Engineer: The target is a bacterial DUF1768 domain-containing protein: MGTIYFYKVNEDYGCFSNFSPHPFVLDGKRWPTSEHYFQAQKFFPTTPEYAEQIRLTLSPMKAANMGRSRKHPIRSDWEEQKDIVMKKAVLAKFQTHKDIRDTLISTGESILVEKTTSDFYWGCGRDGTGLNKLGLILMEIRANLK

The starting antibody Fv, numbered sequentially along each chain, is: VH: QVQLQHSGGGLEQPGGSLRISCAASGFTFRIYDMSWVRQAPGKGLQWVSTILTIDGETHYADSVRGRFTVSRDTSKNMVYLQMNSLRVEDTALYYCVKEGFGLDFWGQGTLVTVSS VL: DIQMTQSPATLSVSPGETVTLSCRASQSISSALAWYRHKAGQAPMILVSGASFRASGAPARFSGSGYGTEFTLTITSLQSEDFAVYYCLQDNYNTVTFGQGTKVEVK

Backbone model:
């Protein structure tokens, strides 16, 4: 049992990244990536048209940038909801695509770590001290998909 | 049914000005970004500009920045492209395009000819 | 500035053949790529968005793949309406860039 680091979409285990192009249906709509869903949920139901604009963008990078913008109000409970929203998106993604589901299951009992530099919440951060919440969510989903 | 109706094309001289327009229907205009794309004779497609919906933010290709202004009127479902300081190389068929997942619906275009 | 390079520039083929068109970005655009068919006298038609999503209304014979800098469009069993110019487009940044086009013509 080892540790698997992931970060870039085009490298080994890149399908664990929220930027990976693995679309899914959730809440009756198609989402290009889990990043699109995560960022759009910041603005629902407060600014639903802006949430829709995020969903419709082609690029997960643009979706992330739009989600960081504060020109539009975000939901007041975002900090309480963000882990739930991320888990919902990641679950739908891996339930939809057999190939990445098989990849996730194949990691067995390995520790999964998002190798980030500045993100200490979702990934490990530059010094490895981050909370790695995305890795934890992936390991939880892996256990439930058997 | 999405429809994009062009108007305002024609002939101008270098240094002149022209405004072209696009009337949109069949979708919720205020939530979709709109783009202009052009094709010069014998050339490929070239993006010209985009206007974002809610923020009204505008983006331009380097070749037209400072000369062209994109705008919209949400009460009339209209998109405009104001073209100033026209050059011969601006001669093209100009398309109004709705953005969804990519540039997903295109009007038929309007011809702009710039010649002395 | 993102440059999009398509290859080949021209492809001469017969109806019923399967072809693969290539598009290369000068730097990563992740999956923010779309493919268009442009028939003379008509507006361009979107075929694929998000690198691999067939657009609504696009025939099933079109499929896209790729990520980062290298992308392909595959057309199985070419039909008469497929003899046209094909463009790729990137929309990963503040600007949009088309490739120069691939002309698919009857042999």
């Amino acid at each position: 049992m080892g540790t698997i680091y992931f970060y870039k979409v085009n490298e080994d285990y890149g399908c664990f990244s929220n930027f990976s192009p693995h679309p899914f249906v959730l809440d009756g709509k198609r989402w290009p990536t889990s990043e699109h869903y995560f960022q759009a949920q910041k603005f629902f139901p407060t600014t639903p048209e802006y949430a829709e604009q995020i969903r419709l963008t082609l690029s997960p990078m643009k979706a992330a940038n739009m989600g960081r913008s504060r020109k539009h109000p975000i939901r007041s409970d975002w900090e309480e909801q963000k882990d739930i929203v991320m888990k919902k998106a990641v679950l739908a993604k891996f339930q939809t695509h057999k190939d990445i589901r098989d990849t996730l299951i194949s990691t067995g009992e390995s520790i999964l770590v998002e190798k980030t530099t500045s993100d200490f919440y979702w990934g490990c951060g530059r010094d490895g001290t981050g909370l790695n919440k995305l890795g934890l969510i992936l390991m939880e989903i892996r256990a439930n998909l058997k | 049914q999405v429809q994009l109706q062009h108007s305002g094309g024609g002939l101008e001289q270098p240094g002149g000005s022209l405004r072209i327009s696009c009337a949109a229907s069949g979708f919720t205009f205020r939530i979709y970004d709109m783009s202009w794309v052009r094709q010069a004779p014998g050339k490929g497609l070239q993006w010209v500009s985009t206007i974002l919906t809610i923020d009204g933010e505008t983006h331009y290709a380097d070749s037209v920045r400072g000369r062209f202004t994109v705008s919209r009127d949400t009460s009339k479902n209209m998109v405009y492209l104001q073209m100033n300081s026209l050059r011969v190389e601006d001669t093209a068929l100009y398309y109004c395009v709705k953005e969804g997942f990519g540039l997903d619906f295109w009007g038929q275009g309007t011809l702009v000819t710039v010649s002395s | 500035d993102i440059q999009m390079t398509q290859s080949p520039a021209t492809l001469s083929v017969s109806p019923g053949e399967t072809v693969t068109l290539s598009c290369r970005a000068s730097q990563s655009i992740s999956s923010a790529l779309a493919w268009y068919r442009h028939k003379a006298g008509q507006a361009p038609m979107i075929l694929v968005s998000g690198a691999s999503f067939r657009a609504s209304g696009a025939p099933a014979r079109f499929s896209g793949s790729g990520y980062g800098t290298e992308f392909t469009l595959t057309i199985t069993s070419l039909q008469s309406e497929d003899f046209a110019v094909y463009y790729c487009l990137q929309d990963n940044y503040n600007t949009v860039t088309f490739g120069q086009g691939t002309k698919v013509e009857v042999k």

Analyst: All structures and binding changes here are computed predictions, unconfirmed by measurement.

Engineer: With the starting design as the reference, what does VL Ser31Leu/Tyr93Leu do?

Analyst: It ranks far worse. VL Leu31 keeps serine's contact with target Pro21 and adds Pro60, while VL Leu93 rests on target Met61, which tyrosine only grazed. VL Asp91 loses its salt bridge to target Lys62. Neither substitution can be blamed separately.

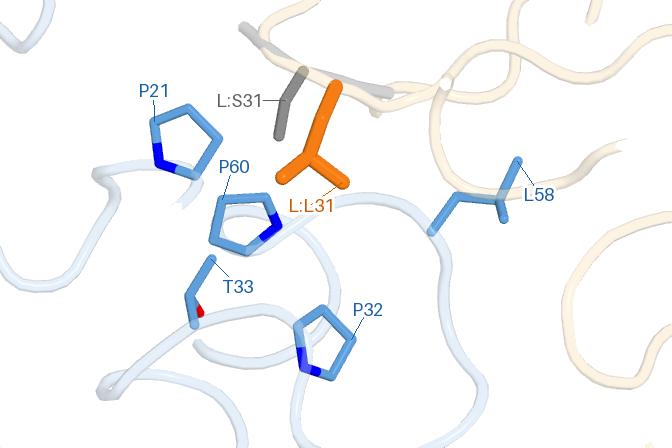
VL Ser31Leu, with the old side chain gray, the new one orange, and target residues including Pro21 and Pro60 blue. Dashes in these pictures mark polar contacts in a single prediction; the text follows the consensus of the predictions, so the two can differ.

Engineer: What about VL Ser49Val/Asn92Leu?

Analyst: By the model, this mutant is far less likely to bind, and it cannot be placed reliably. VL Ser49 brushed target Leu58, and VL Asn92 hydrogen-bonded to target Ser59. Leucine's side chain cannot make that bond, which may contribute.

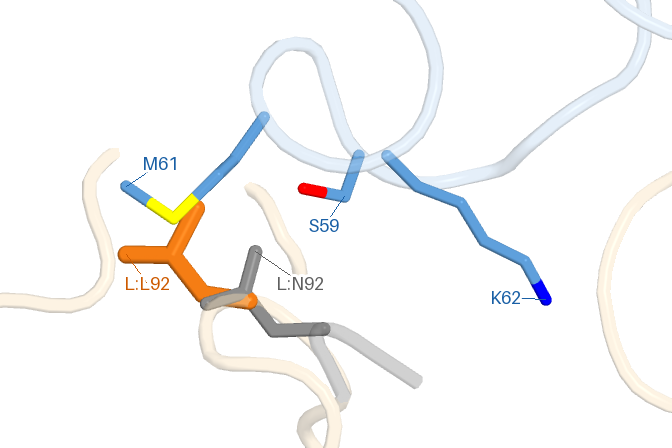
VL Asn92Leu with target Ser59, Met61 and Lys62.

Engineer: And VH Phe101Pro, in CDR-H3?

Analyst: It is predicted to be very harmful. The phenylalanine lay against target Pro32, Arg55 and Leu56. No dependable complex emerges for proline, which presumably cannot cover that surface and may distort the loop.

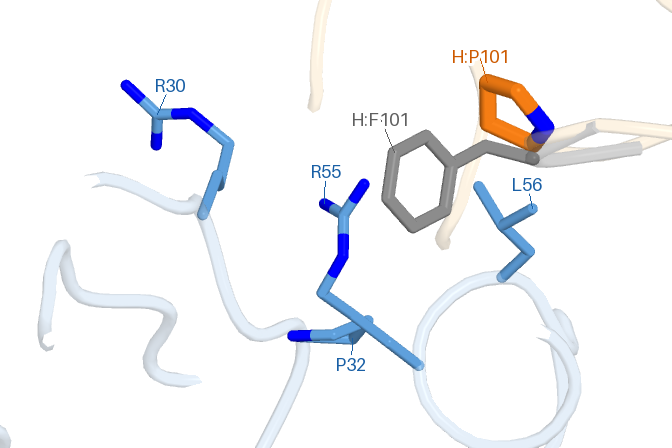
VH Phe101Pro laid onto the reference pose, with target Arg30, Pro32, Arg55 and Leu56.

Engineer: How does VH Phe101Met compare with the reference?

Analyst: It also ranks far worse, with its placement uncertain. Methionine is hydrophobic and flexible, so the two replacements together suggest that this patch favors a broad, flat ring.

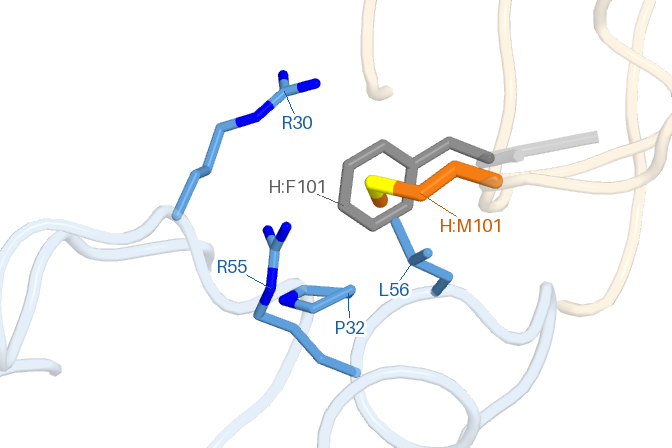
VH Phe101Met with target Arg30, Pro32, Arg55 and Leu56.

Engineer: What happens with VL Gly50Val, in CDR-L2?

Analyst: Binding becomes much less likely, by the model. Glycine sat just within reach of target Leu58. Valine may crowd that spot or strain the backbone, but there is no trustworthy pose to check.

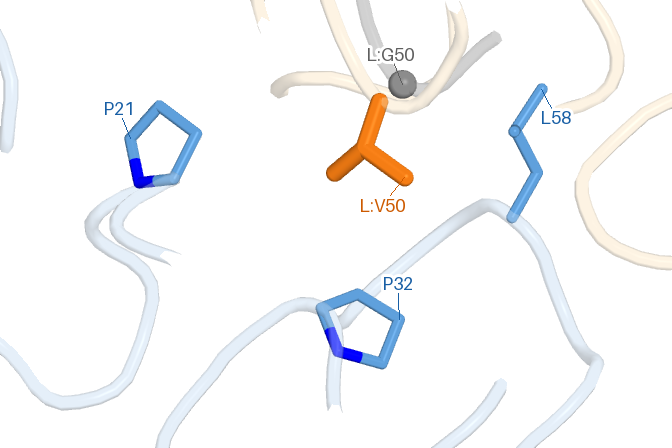
VL Gly50Val with target Pro21, Pro32 and Leu58.

Engineer: And VL Asn92Gln/Tyr93Leu, in CDR-L3?

Analyst: This ranks better and becomes the reference. The longer VL Gln92 keeps the hydrogen bond to target Ser59, adds a backbone bond there, and joins VL Leu93 against target Met61. The salt bridge from VL Asp91 to target Lys62 disappears again, so it seems dispensable. Glutamine's reach may help, though the pair shares the credit.

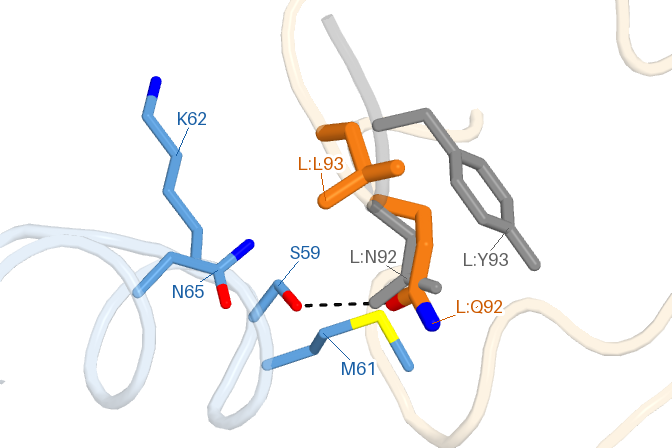
VL Asn92Gln/Tyr93Leu with target Ser59, Met61, Lys62 and Asn65.

Engineer: From there, what does VL Gln92Thr do?

Analyst: The prediction is that it does considerable harm. Threonine loses both bonds to target Ser59 and only skims Ser59, Met61 and Lys62; although polar, it is probably too short. VH Phe101 also shifts from target Arg55 and Leu56 toward Leu58.

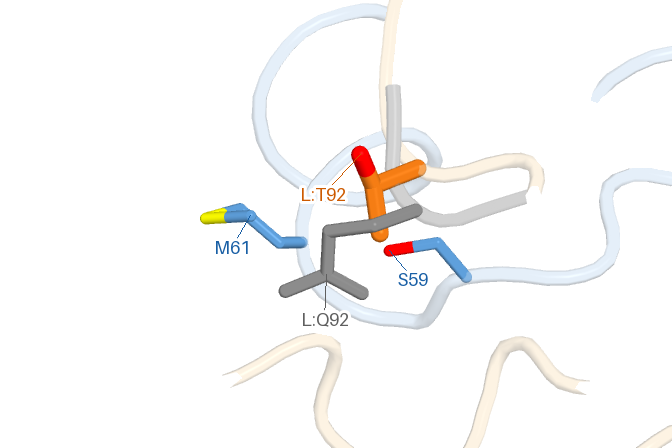
VL Gln92Thr with target Ser59 and Met61.

Engineer: How about VH Ile54Leu, in CDR-H2?

Analyst: It ranks about level, so the reference stands. Leucine keeps target Tyr50 and trades Gln53 for His72, while VH Thr53 touches target Gln53 instead of hydrogen-bonding to it. Either hydrophobic shape apparently fits.

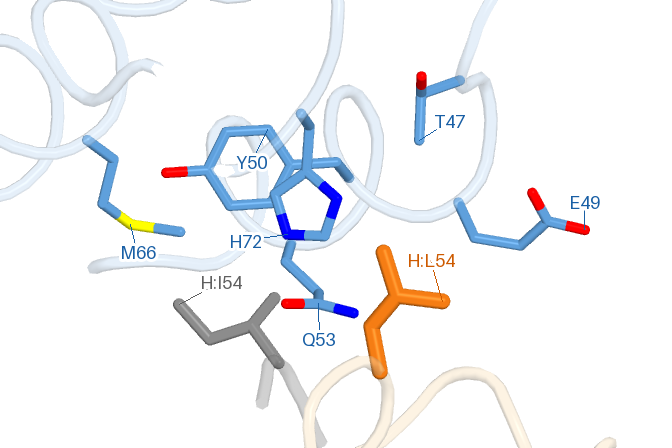
VH Ile54Leu with target Tyr50, Gln53 and His72.

Engineer: What comes of VH Ile31Lys/VL Ala32Tyr?

Analyst: That mutant ranks far worse and has no convincing bound arrangement. VH Ile31 contacted target Glu52, and VL Ala32 nestled against target Leu58 and Ser59. Tyrosine may be too bulky there, but the lysine could also be responsible.

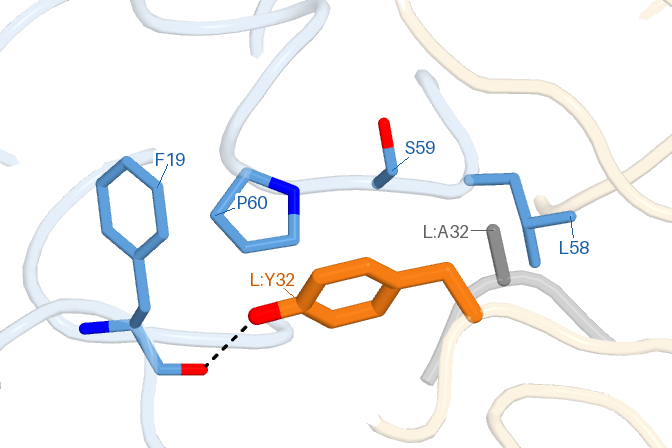
VL Ala32Tyr with target Phe19, Leu58, Ser59 and Pro60.

Engineer: And the framework substitution VL Ser49Ile?

Analyst: It is predicted to be strongly harmful. Isoleucine, like serine, hardly meets target Leu58, yet VL Gln92 and Leu93 both lose target Met61. The local contacts don't explain the drop; the added bulk may act indirectly.

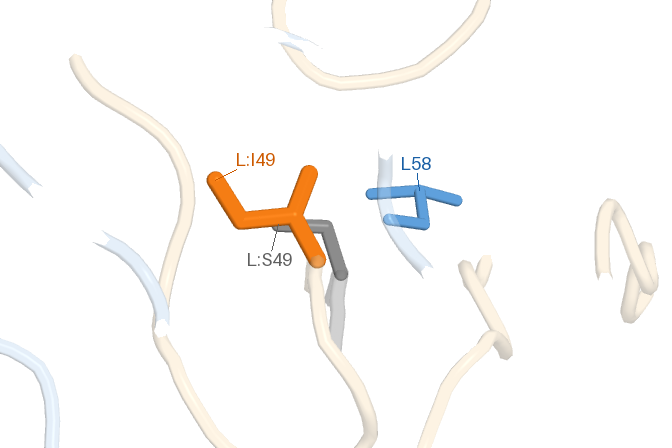
VL Ser49Ile with target Leu58.

Engineer: What does VH Arg30Asn do in CDR-H1?

Analyst: It is predicted to be harmless, with no gain, and is not kept. Arginine touched target Glu49 and formed a salt bridge with it, whereas asparagine finds no lasting partner. That charge pair seems to add little, perhaps because water competes for it.

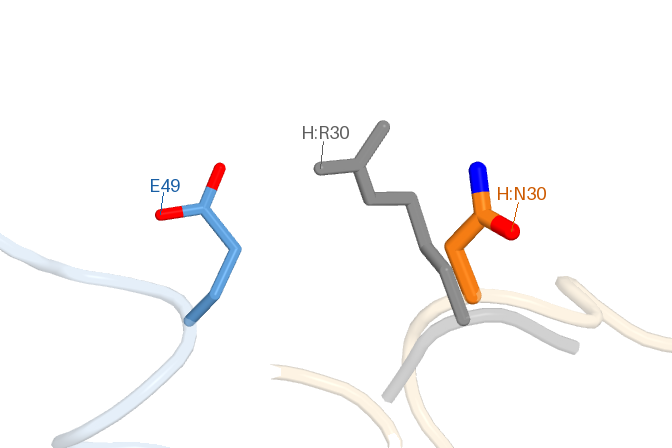
VH Arg30Asn with target Glu49.

Engineer: And VL Ser30Thr, in CDR-L1?

Analyst: By the model, it is more likely to bind, making it the new reference. Serine only grazed target Ser59 and Pro60, while threonine settles against Pro60, plausibly because its extra methyl suits the nonpolar ring. Elsewhere, VH Ile54 gains target His72 and VL Leu93 loses target Met61.

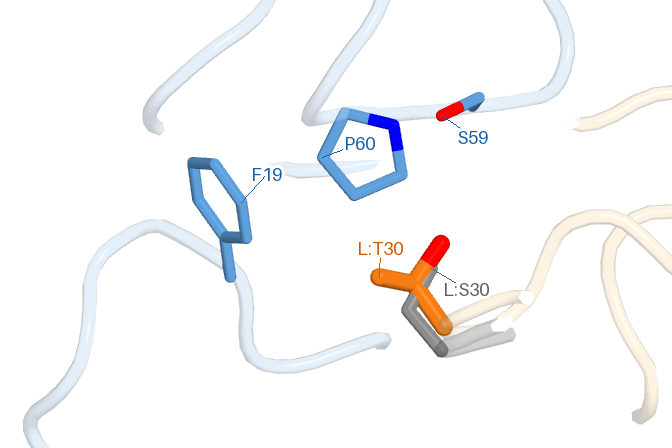
VL Ser30Thr with target Phe19, Ser59 and Pro60.

Engineer: How does VL Gln92Val fare?

Analyst: It ranks worse. Valine keeps the backbone bond to target Ser59 and touches Met61, but lacks glutamine's side-chain bond. VL Leu93 loses its backbone bond to target Lys62, and VH Phe101 again leaves target Arg55 and Leu56. Together with threonine, this suggests the position needs both reach and polarity, or dislikes branching near the backbone.

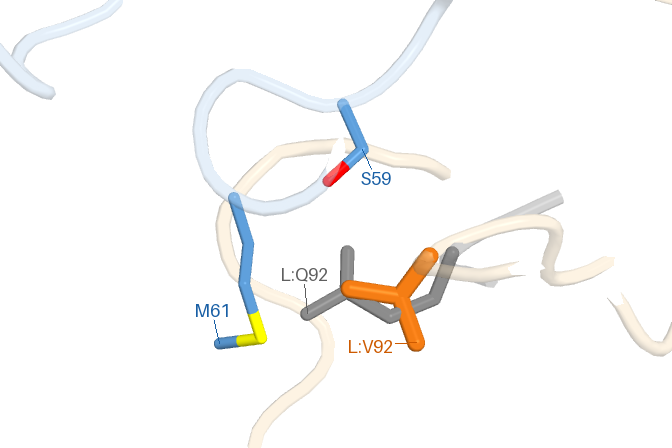
VL Gln92Val with target Ser59 and Met61.

Engineer: What about VL Leu93Trp?

Analyst: This one is predicted to be helpful and becomes the reference. Tryptophan retains the backbone bond to target Lys62 and spreads across Met61, Lys62 and Asn65, so its large ring probably covers surface that leucine missed. VL Thr30 gains a hydrogen bond to target Ser59, while VL Gln92 loses its backbone bond there.

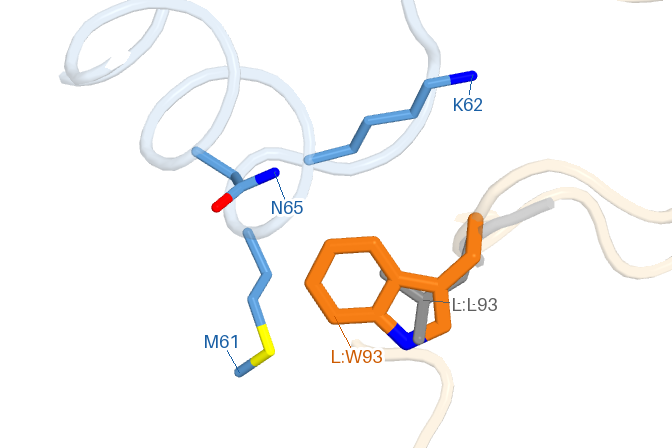
VL Leu93Trp with target Met61, Lys62 and Asn65.

Engineer: And next door, VL Asn94Arg?

Analyst: The model makes it less likely to bind. Asparagine hydrogen-bonded to target Lys62, while arginine holds no stable contact, possibly because the positive charges repel. Salt bridges return from VH Arg30 to target Glu49 and from VL Asp91 to target Lys62, without making up the difference.

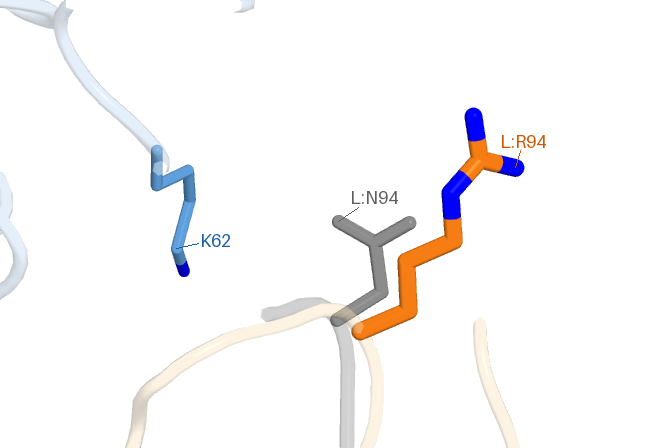
VL Asn94Arg with target Lys62.

Engineer: Which design is best overall?

Analyst: The one carrying VL Ser30Thr/Asn92Gln/Tyr93Trp, which ranks far better than the start and has a confidently predicted interface: VH: QVQLQHSGGGLEQPGGSLRISCAASGFTFRIYDMSWVRQAPGKGLQWVSTILTIDGETHYADSVRGRFTVSRDTSKNMVYLQMNSLRVEDTALYYCVKEGFGLDFWGQGTLVTVSS VL: DIQMTQSPATLSVSPGETVTLSCRASQSITSALAWYRHKAGQAPMILVSGASFRASGAPARFSGSGYGTEFTLTITSLQSEDFAVYYCLQDQWNTVTFGQGTKVEVK

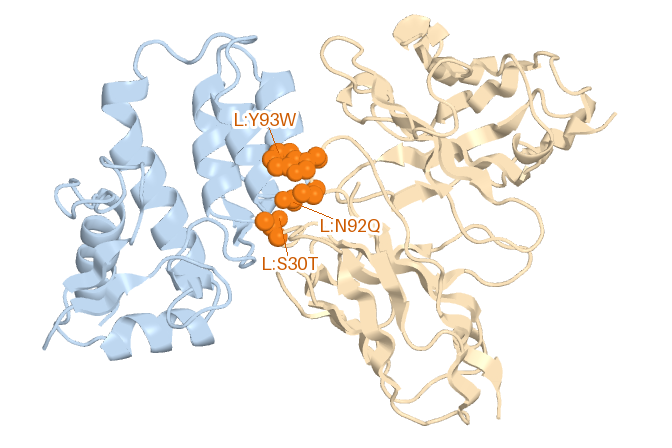
The final complex, target pale blue and binder pale orange, with VL Ser30Thr/Asn92Gln/Tyr93Trp as orange spheres.

Engineer: What does this target want from a binder?

Analyst: The predictions favor close packing and neutral hydrogen-bonding groups along target Ser59 to Asn65. That means a small threonine at VL 30 against target Pro60, a long amide at VL 92 for target Ser59, a broad tryptophan at VL 93 over target Met61, Lys62 and Asn65, and asparagine at VL 94 for target Lys62. They also favor keeping the aromatic VH Phe101 on target Pro32, Arg55 and Leu56, and isoleucine or leucine at VH 54 against target Tyr50.

They disfavor bulky, branched replacements for VL Ser49 and Gly50, short branched side chains at VL 92, arginine at VL 94, and proline or methionine at VH 101. The salt bridges from VH Arg30 and VL Asp91 appear to matter less than the fit of these side chains.